Our target is an HNH domain-containing protein from a Pseudonocardiales bacterium, and our binder is an antibody Fv. Every structure and binding effect here comes from computation, and none should be taken as an experimental result.

Target sequence: MLRDQLDPAAAIRHAETVCLDSGKTNRTPCWICGRPIRYARAAVHRLIGVADGGDPTDPDNLVPAHRSCAPVPNSRRW

Starting design: VH: DVQLQESGPGLVKPSQSLSLTCTVTGYSITSGYDWNWIRQFPGNELEWMGYISDSGSTNYNPSLKSRISITRDTSKNQFFLQLNPVTTEDTATYYCARSHYLRREFDYWGQGTLVTVSA VL: DIKMTQSPSLMSASPGEKVTMTCSASSSVFPVYWYQQKPRSSPKPWIYLNSRLASGVPARFSGSGSGTSYSLTISSMEAEDAATYYCQQVYGLILTFGAGTKLEIK

Folding the sequences together gives this model.
Amino acid sequence: MLRDQLDPAAAIRHAETVCLDSGKTNRTPCWICGRPIRYARAAVHRLIGVADGGDPTDPDNLVPAHRSCAPVPNSRRW
Amino acid sequence: DVQLQESGPGLVKPSQSLSLTCTVTGYSITSGYDWNWIRQFPGNELEWMGYISDSGSTNYNPSLKSRISITRDTSKNQFFLQLNPVTTEDTATYYCARSHYLRREFDYWGQGTLVTVSA
Amino acid sequence: DIKMTQSPSLMSASPGEKVTMTCSASSSVFPVYWYQQKPRSSPKPWIYLNSRLASGVPARFSGSGSGTSYSLTISSMEAEDAATYYCQQVYGLILTFGAGTKLEIK
């Protein structure tokens, strides 16, 4: 993929756009809270972080969530 | 390094309460993971029963919601299953397992304890 | 809510044979996880995120799939691979397992 070789940030943005497009149907539950995601309020989280060997562009590693839902353990959610 | 161990009575009578303990060593139950009960029926089918989170909040399988309670004692690093009332259909091997809060994989399991519900 | 159907429920393979088993979901899910269980033992993580091998899993194992159809493949059967394999969906807040595929060595 020449795009990945030329601009890794563009590859990340593309993967996130694909992930978010699946969330626009109002059928996709937020990964964190389970409530439906509305367009314009979605964010993308990685199930495995880069430091742990996760691929930031792998569609199987990306999940949609509300921007207000942080991807942190319950003890860190105020 | 992380180990989970189930304990409790192996025989329970119908209409009574099933109570099990999971003792966790090598990791604090308050430190970022969810603490689950999973059971395996004699036909080998697995059922996720529910969890208690690192903050103490719970999430239960709706099929069990009226009968299940998961609690914990953070000072002993233990969490507990109570299922009440039970029938012979609750005969199963009961596992405790740790799951990641975001990925939801069950990465560490106890060895399992058989509970038979019989008169 | 989401039903996971594993096929076949029982299969046998000779050493060196390629093995493929499937897991079908009643609606689109991702990711899918796989566990291996041997008799008198608890399930072990085997494949996560559809295709990533858990620590210690031999390279002859692979996973693939998307949407409603997922598979686990062993490129060349070995005796130690005889076990029951469970798939699991984690897309919904209620976690569900398939009924398992028991793999026996001939």

Residues are numbered sequentially along each chain, with binder residues marked heavy or light.

Let's begin with how the antibody sits. Target W31 is surrounded by heavy L102 and R104 and light P31 and V90. Beside it, target L47 and I48 form a hydrophobic patch covered by heavy R103 and light L49. On one flank, CDR-H2 hydrogen-bonds to target N74 and S75; on the other, light N50 bonds to target D60. We compare each variant with the parent, the best design up to that point.

## Variant 1: light 92

Light G92Q scores below the parent. Neither residue holds a steady target contact, yet the pose shifts and heavy S53 lets go of target N74. The effect may be indirect, through the shape of CDR-L3.

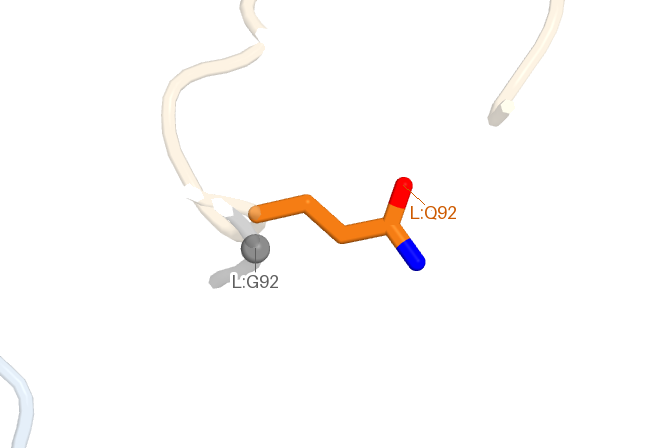
Light G92Q, with no target residue near enough to draw; in close-ups the old side chain is gray, the new one orange and target residues blue. Throughout, dashed lines are the polar contacts of just the one model drawn; the text goes by what most predictions agree on, which may be fewer bonds.

## Variant 2: light 49

With light L49K, predicted binding is much weaker. The leucine rests against target L47 and I48, whereas the lysine variant cannot be placed with confidence. A charge is probably hard to accommodate on this hydrophobic patch.

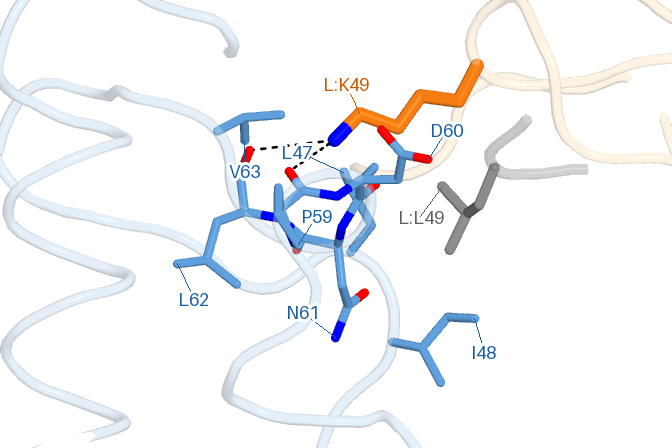
Light L49K beside target L47, I48, D60 and N61.

## Variant 3: light 30 and 93

Light F30H with light L93R is computed to be favorable. The phenylalanine leans on target V63; histidine instead lies against target D60 and hydrogen-bonds to the backbone of L62, plausibly suiting this polar edge. Light 93 trades target G34 for W78, and heavy D34 gains a salt bridge to target R77, though CDR-H2 loses some bonds. We cannot divide the credit, and both substitutions carry forward.

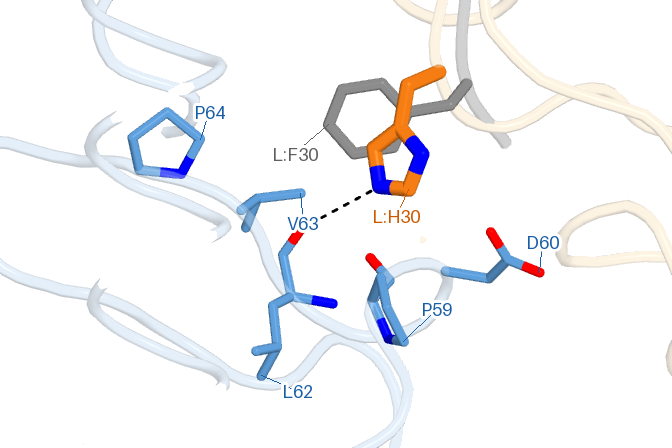
Light F30H near target D60, L62 and V63.

## Variant 4: heavy 53 and light 91

Heavy S53V plus light Y91W scores below the parent. Heavy 53 only grazes the target either way. Tryptophan reaches target P29, W31 and P64 but gives up the tyrosine's hydrogen bond to T28. The pose moves, and the salt bridge to target R77 goes. Extra bulk may displace the antibody, although neither substitution is isolated.

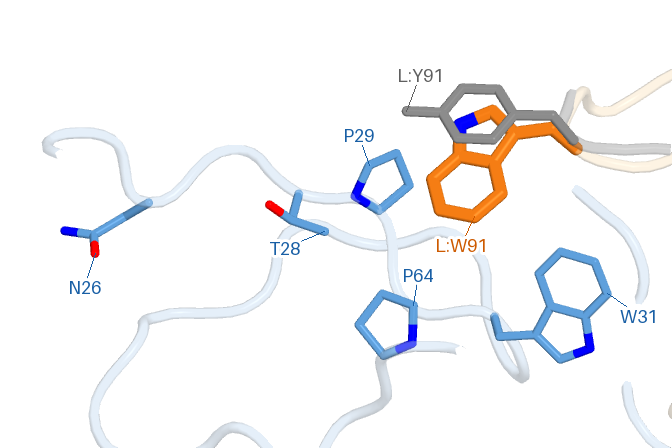
Light Y91W among target T28, P29, W31 and P64.

## Variant 5: heavy 103

Heavy R103Q leaves predicted binding about level. Glutamine keeps the packing on target L47 and I48 and adds a hydrogen bond to the L47 backbone. The positive charge seems dispensable here, but we keep the parent.

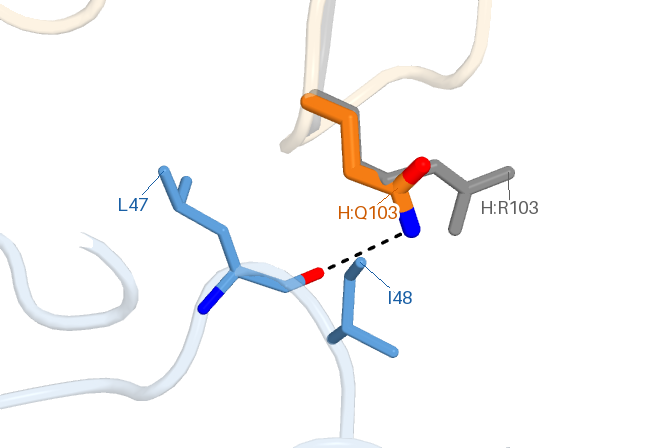
Heavy R103Q against target L47 and I48.

## Variant 6: heavy 54 and light 30

Combining heavy D54E and light H30N is computed to be unfavorable. The longer glutamate loses the aspartate's salt bridge to target R77. Asparagine bonds to target D60 but lacks the histidine's packing there and its bond to the L62 backbone. Either loss could matter.

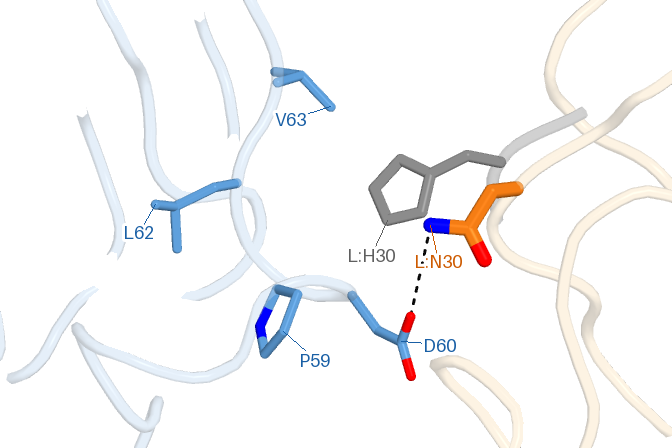
Light H30N near target D60 and L62.

## Variant 7: light 28

Light S28F scores above the parent. Serine barely reaches target N26, while phenylalanine packs against it, with no other contacts changing. The ring probably covers surface that was going unused at the rim. This becomes our parent.

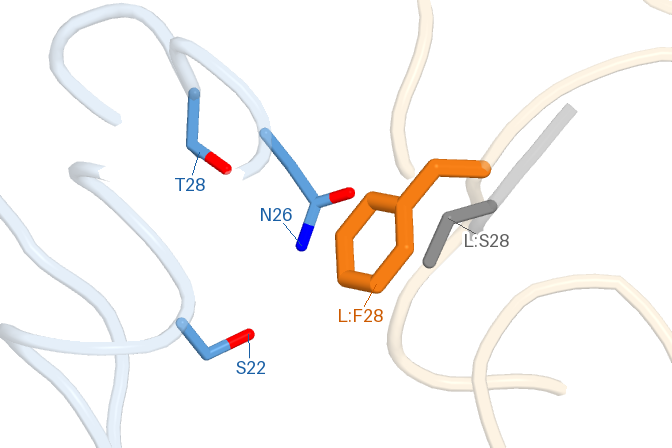
Light S28F near target S22, N26 and T28.

## Variant 8: heavy 104

Predicted binding is far weaker with heavy R104Y. Arginine packs on target W31 and W78 and bonds to the W31 backbone; tyrosine keeps only the W31 packing. The pose shifts, and heavy Y101 comes away from target P71 through P73. A long, positive side chain may suit these tryptophans better than a ring does.

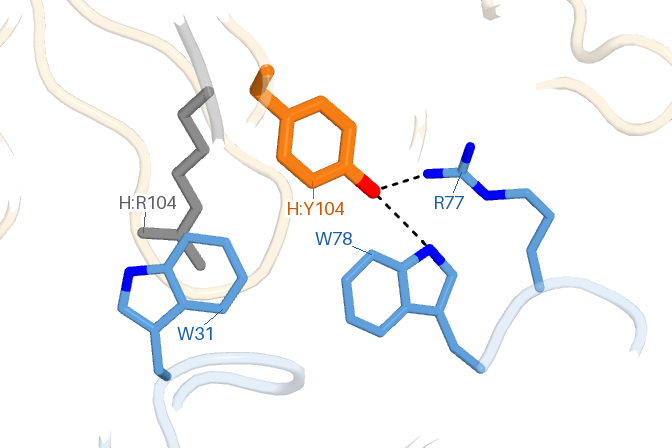
Heavy R104Y with target W31, R77 and W78.

## Variant 9: heavy 55 and 104

Heavy S55D with heavy R104K scores about the same as the parent, which stays. Aspartate settles against target N74 and S75, where serine made only slight contact. Lysine, like tyrosine, keeps just the W31 packing. That hints that charge and flexibility matter more than the backbone bond, though gains in CDR-H2 could mask a cost.

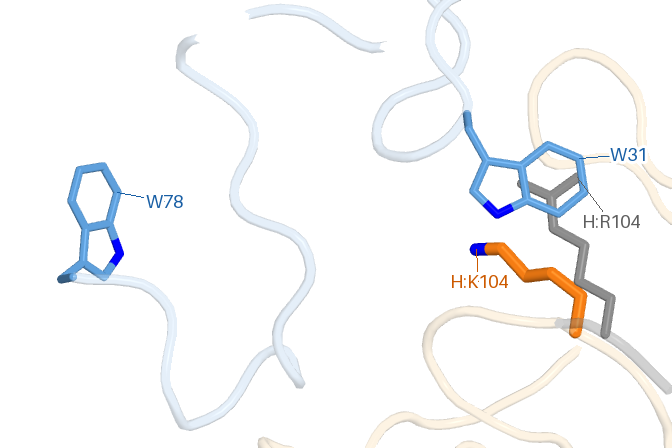
Heavy R104K beside target W31 and W78.

## Variant 10: light 91

Light Y91N is computed to be roughly neutral. The tyrosine's bond and packing with target T28 disappear, and asparagine only brushes P29. Meanwhile heavy S53 and D54 bond to target N74, perhaps compensating. The parent is unchanged.

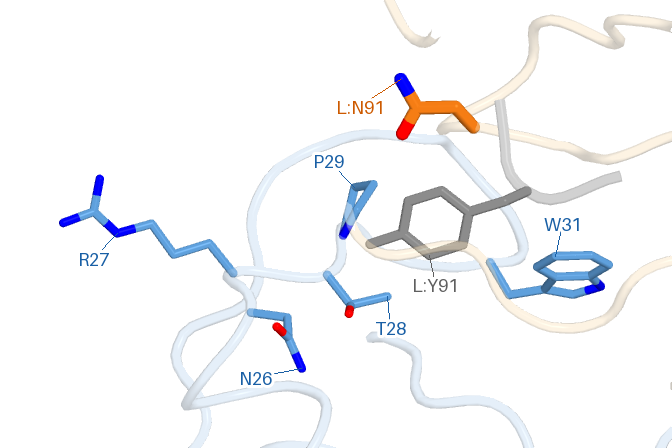
Light Y91N near target T28 and P29.

## Variant 11: heavy 101 and light 28, 91 and 92

Heavy Y101L with light F28Q, Y91V and G92Y scores far below the parent. Leucine keeps target V72 but loses P73 and the bond to the P71 backbone. Light Q28 still meets target N26, light 91 moves from target T28 to W31, and light Y92 finds target P29. Heavy L102 also loses packing. A loosened CDR-H3 is one possible cause among several.

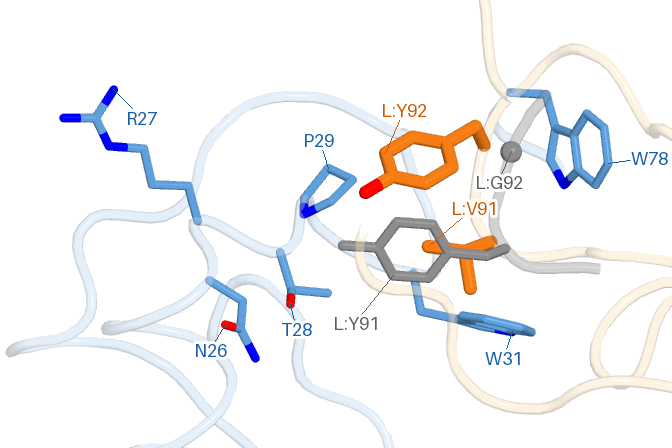
Light Y91V and G92Y near target T28, P29, W31 and W78.

## Variant 12: light 28, 49, 51 and 52

For light F28L, L49F, S51E and R52L together, predicted binding is much weaker. No reliable pose emerges, so we have no new contacts to read. Phenylalanine may crowd target L47 and I48, or glutamate may repel target D60, which the serine grazed. Both are conjectures.

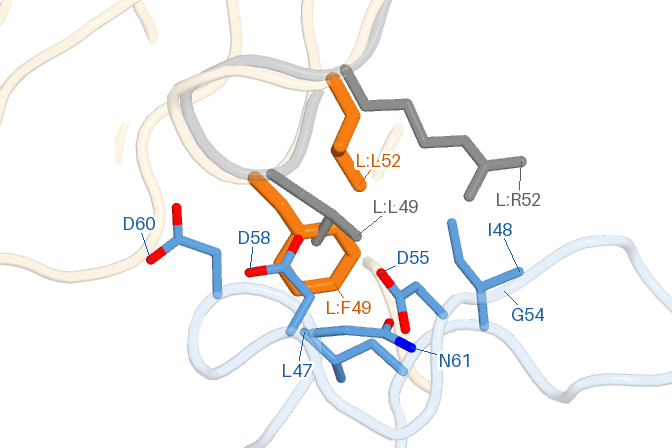
Light L49F and R52L, laid onto the parent's pose, near target L47, I48, D55 and D60.

## Variant 13: heavy 55 and 103, light 48 and 92

Heavy S55D and R103Q with light Y48R and G92Q give stronger predicted binding. Heavy D55 packs on target N74 and S75, and its neighbors heavy S53 and D54 regain hydrogen bonds there. Heavy Q103 again bonds to the target L47 backbone. Light R48 has less contact with target I48 than the tyrosine had, and light Q92 has no steady partner.

All four carry forward. Notice that on earlier parents R103Q alone was neutral and G92Q alone was unfavorable. A firmer CDR-H2 flank may help, but the gain belongs to the combination.

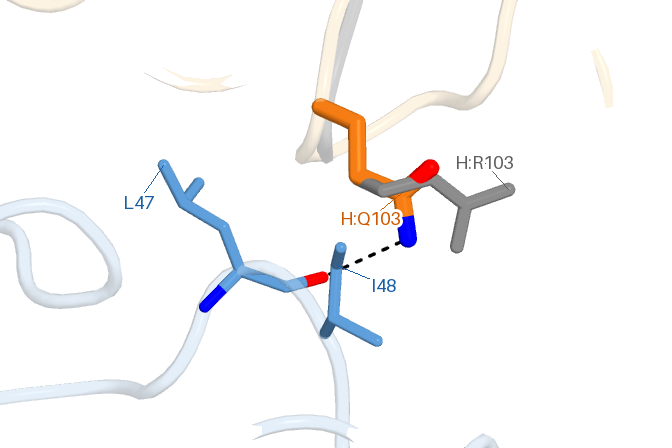
Heavy R103Q beside target L47 and I48.

## Variant 14: heavy 104 and light 91

Heavy R104G plus light Y91N is computed to be strongly unfavorable. Both positions lose steady contact, releasing target W31 and T28 respectively, and the pose shifts as CDR-H2 loses bonds. Since Y91N was tolerated on an earlier parent, removing the arginine is the likelier cause.

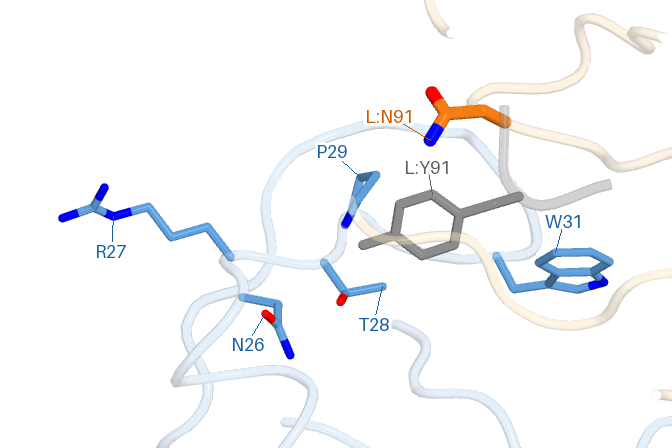
Light Y91N near target T28, P29 and W31.

## Variant 15: light 48

Light R48L scores level with the parent, so arginine stays. Its faint contact with target I48 vanishes, while heavy L102 recovers packing on target W31 and L47. This framework position seems to need no particular charge.

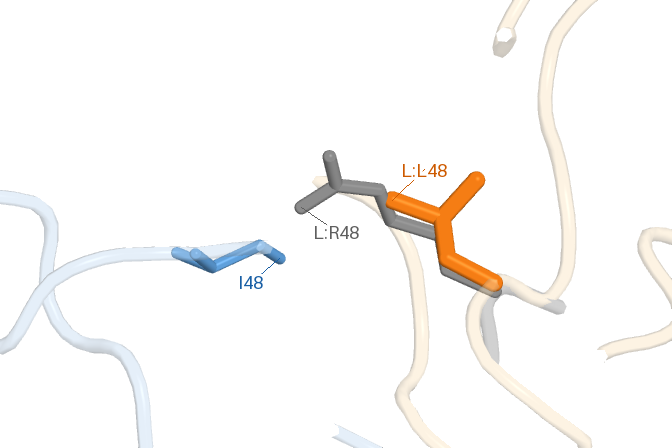
Light R48L next to target I48.

## Variant 16: heavy 55 and 104, light 30 and 48

Heavy D55S and R104H with light H30Y and R48Y score well below the parent. Heavy S55 leaves target N74 and S75, and heavy H104 keeps the packing on target W31 without the backbone bond. Light Y30 bonds to target P59 and D60 instead of L62, while light 48 remains marginal. The pose shifts. We cannot assign the loss, but it fits a preference for a long, positive side chain at heavy 104.

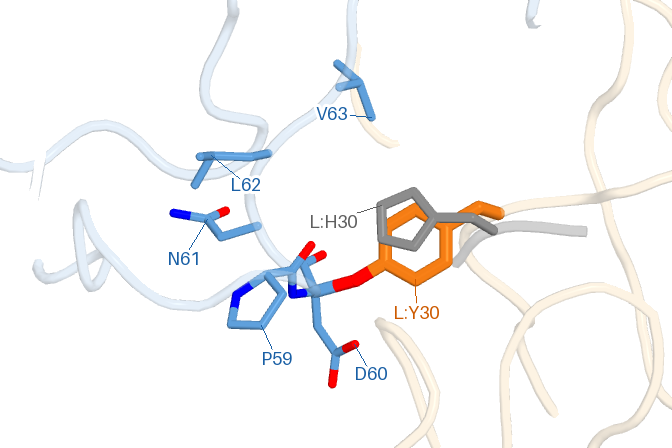
Light H30Y near target P59, D60 and L62.

## Variant 17: light 52

With light R52L, predicted binding hardly changes, and the parent stays. Arginine packs on target I48 and bonds to the G53 backbone; leucine only skims I48. Those contacts apparently add little, suggesting that R52L alone does not explain variant 12.

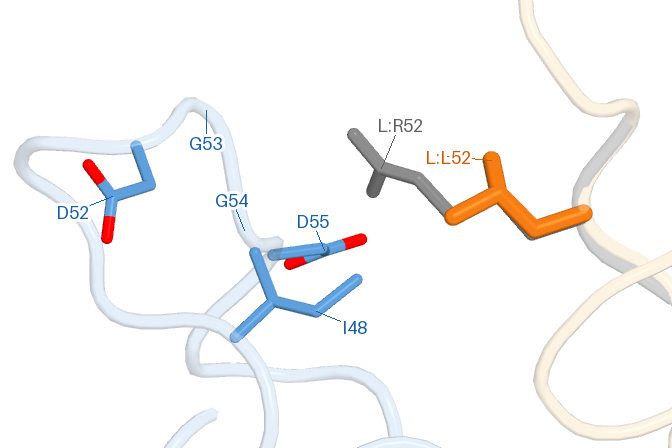
Light R52L near target I48, G53 and D55.

## What the target wants

The best design is variant 13, which scores far above the start and has a confidently predicted interface. It carries heavy S55D and R103Q, and light S28F, F30H, Y48R, G92Q and L93R.

Final design: VH: DVQLQESGPGLVKPSQSLSLTCTVTGYSITSGYDWNWIRQFPGNELEWMGYISDDGSTNYNPSLKSRISITRDTSKNQFFLQLNPVTTEDTATYYCARSHYLQREFDYWGQGTLVTVSA VL: DIKMTQSPSLMSASPGEKVTMTCSASSFVHPVYWYQQKPRSSPKPWIRLNSRLASGVPARFSGSGSGTSYSLTISSMEAEDAATYYCQQVYQRILTFGAGTKLEIK

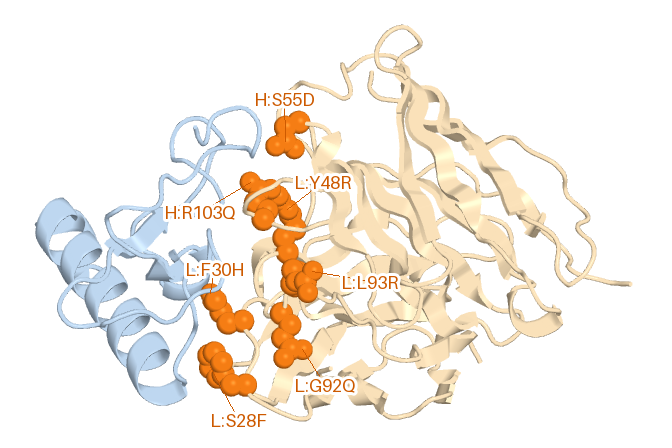
The final complex, with the target pale blue, the binder pale orange and side chains that differ from the start as orange spheres.

At the center, the predictions favor a long, positive side chain at heavy 104 against target W31, preferably arginine, and leucine at light 49 on target L47 and I48. Heavy 103 can cover that patch with glutamine or arginine.

Around the edge, they favor phenylalanine at light 28 against target N26. With less certainty, since these were changed only in groups, they favor histidine at light 30 by target D60 and L62, tyrosine at heavy 101 along target P71 to P73, and short polar residues at heavy 53 to 55 facing target N74 and S75. Light 48, 52 and 91 each tolerate at least one quite different side chain.

The predictions argue against lysine at light 49, rings or glycine at heavy 104, and trusting a new contact when it comes with a displaced pose.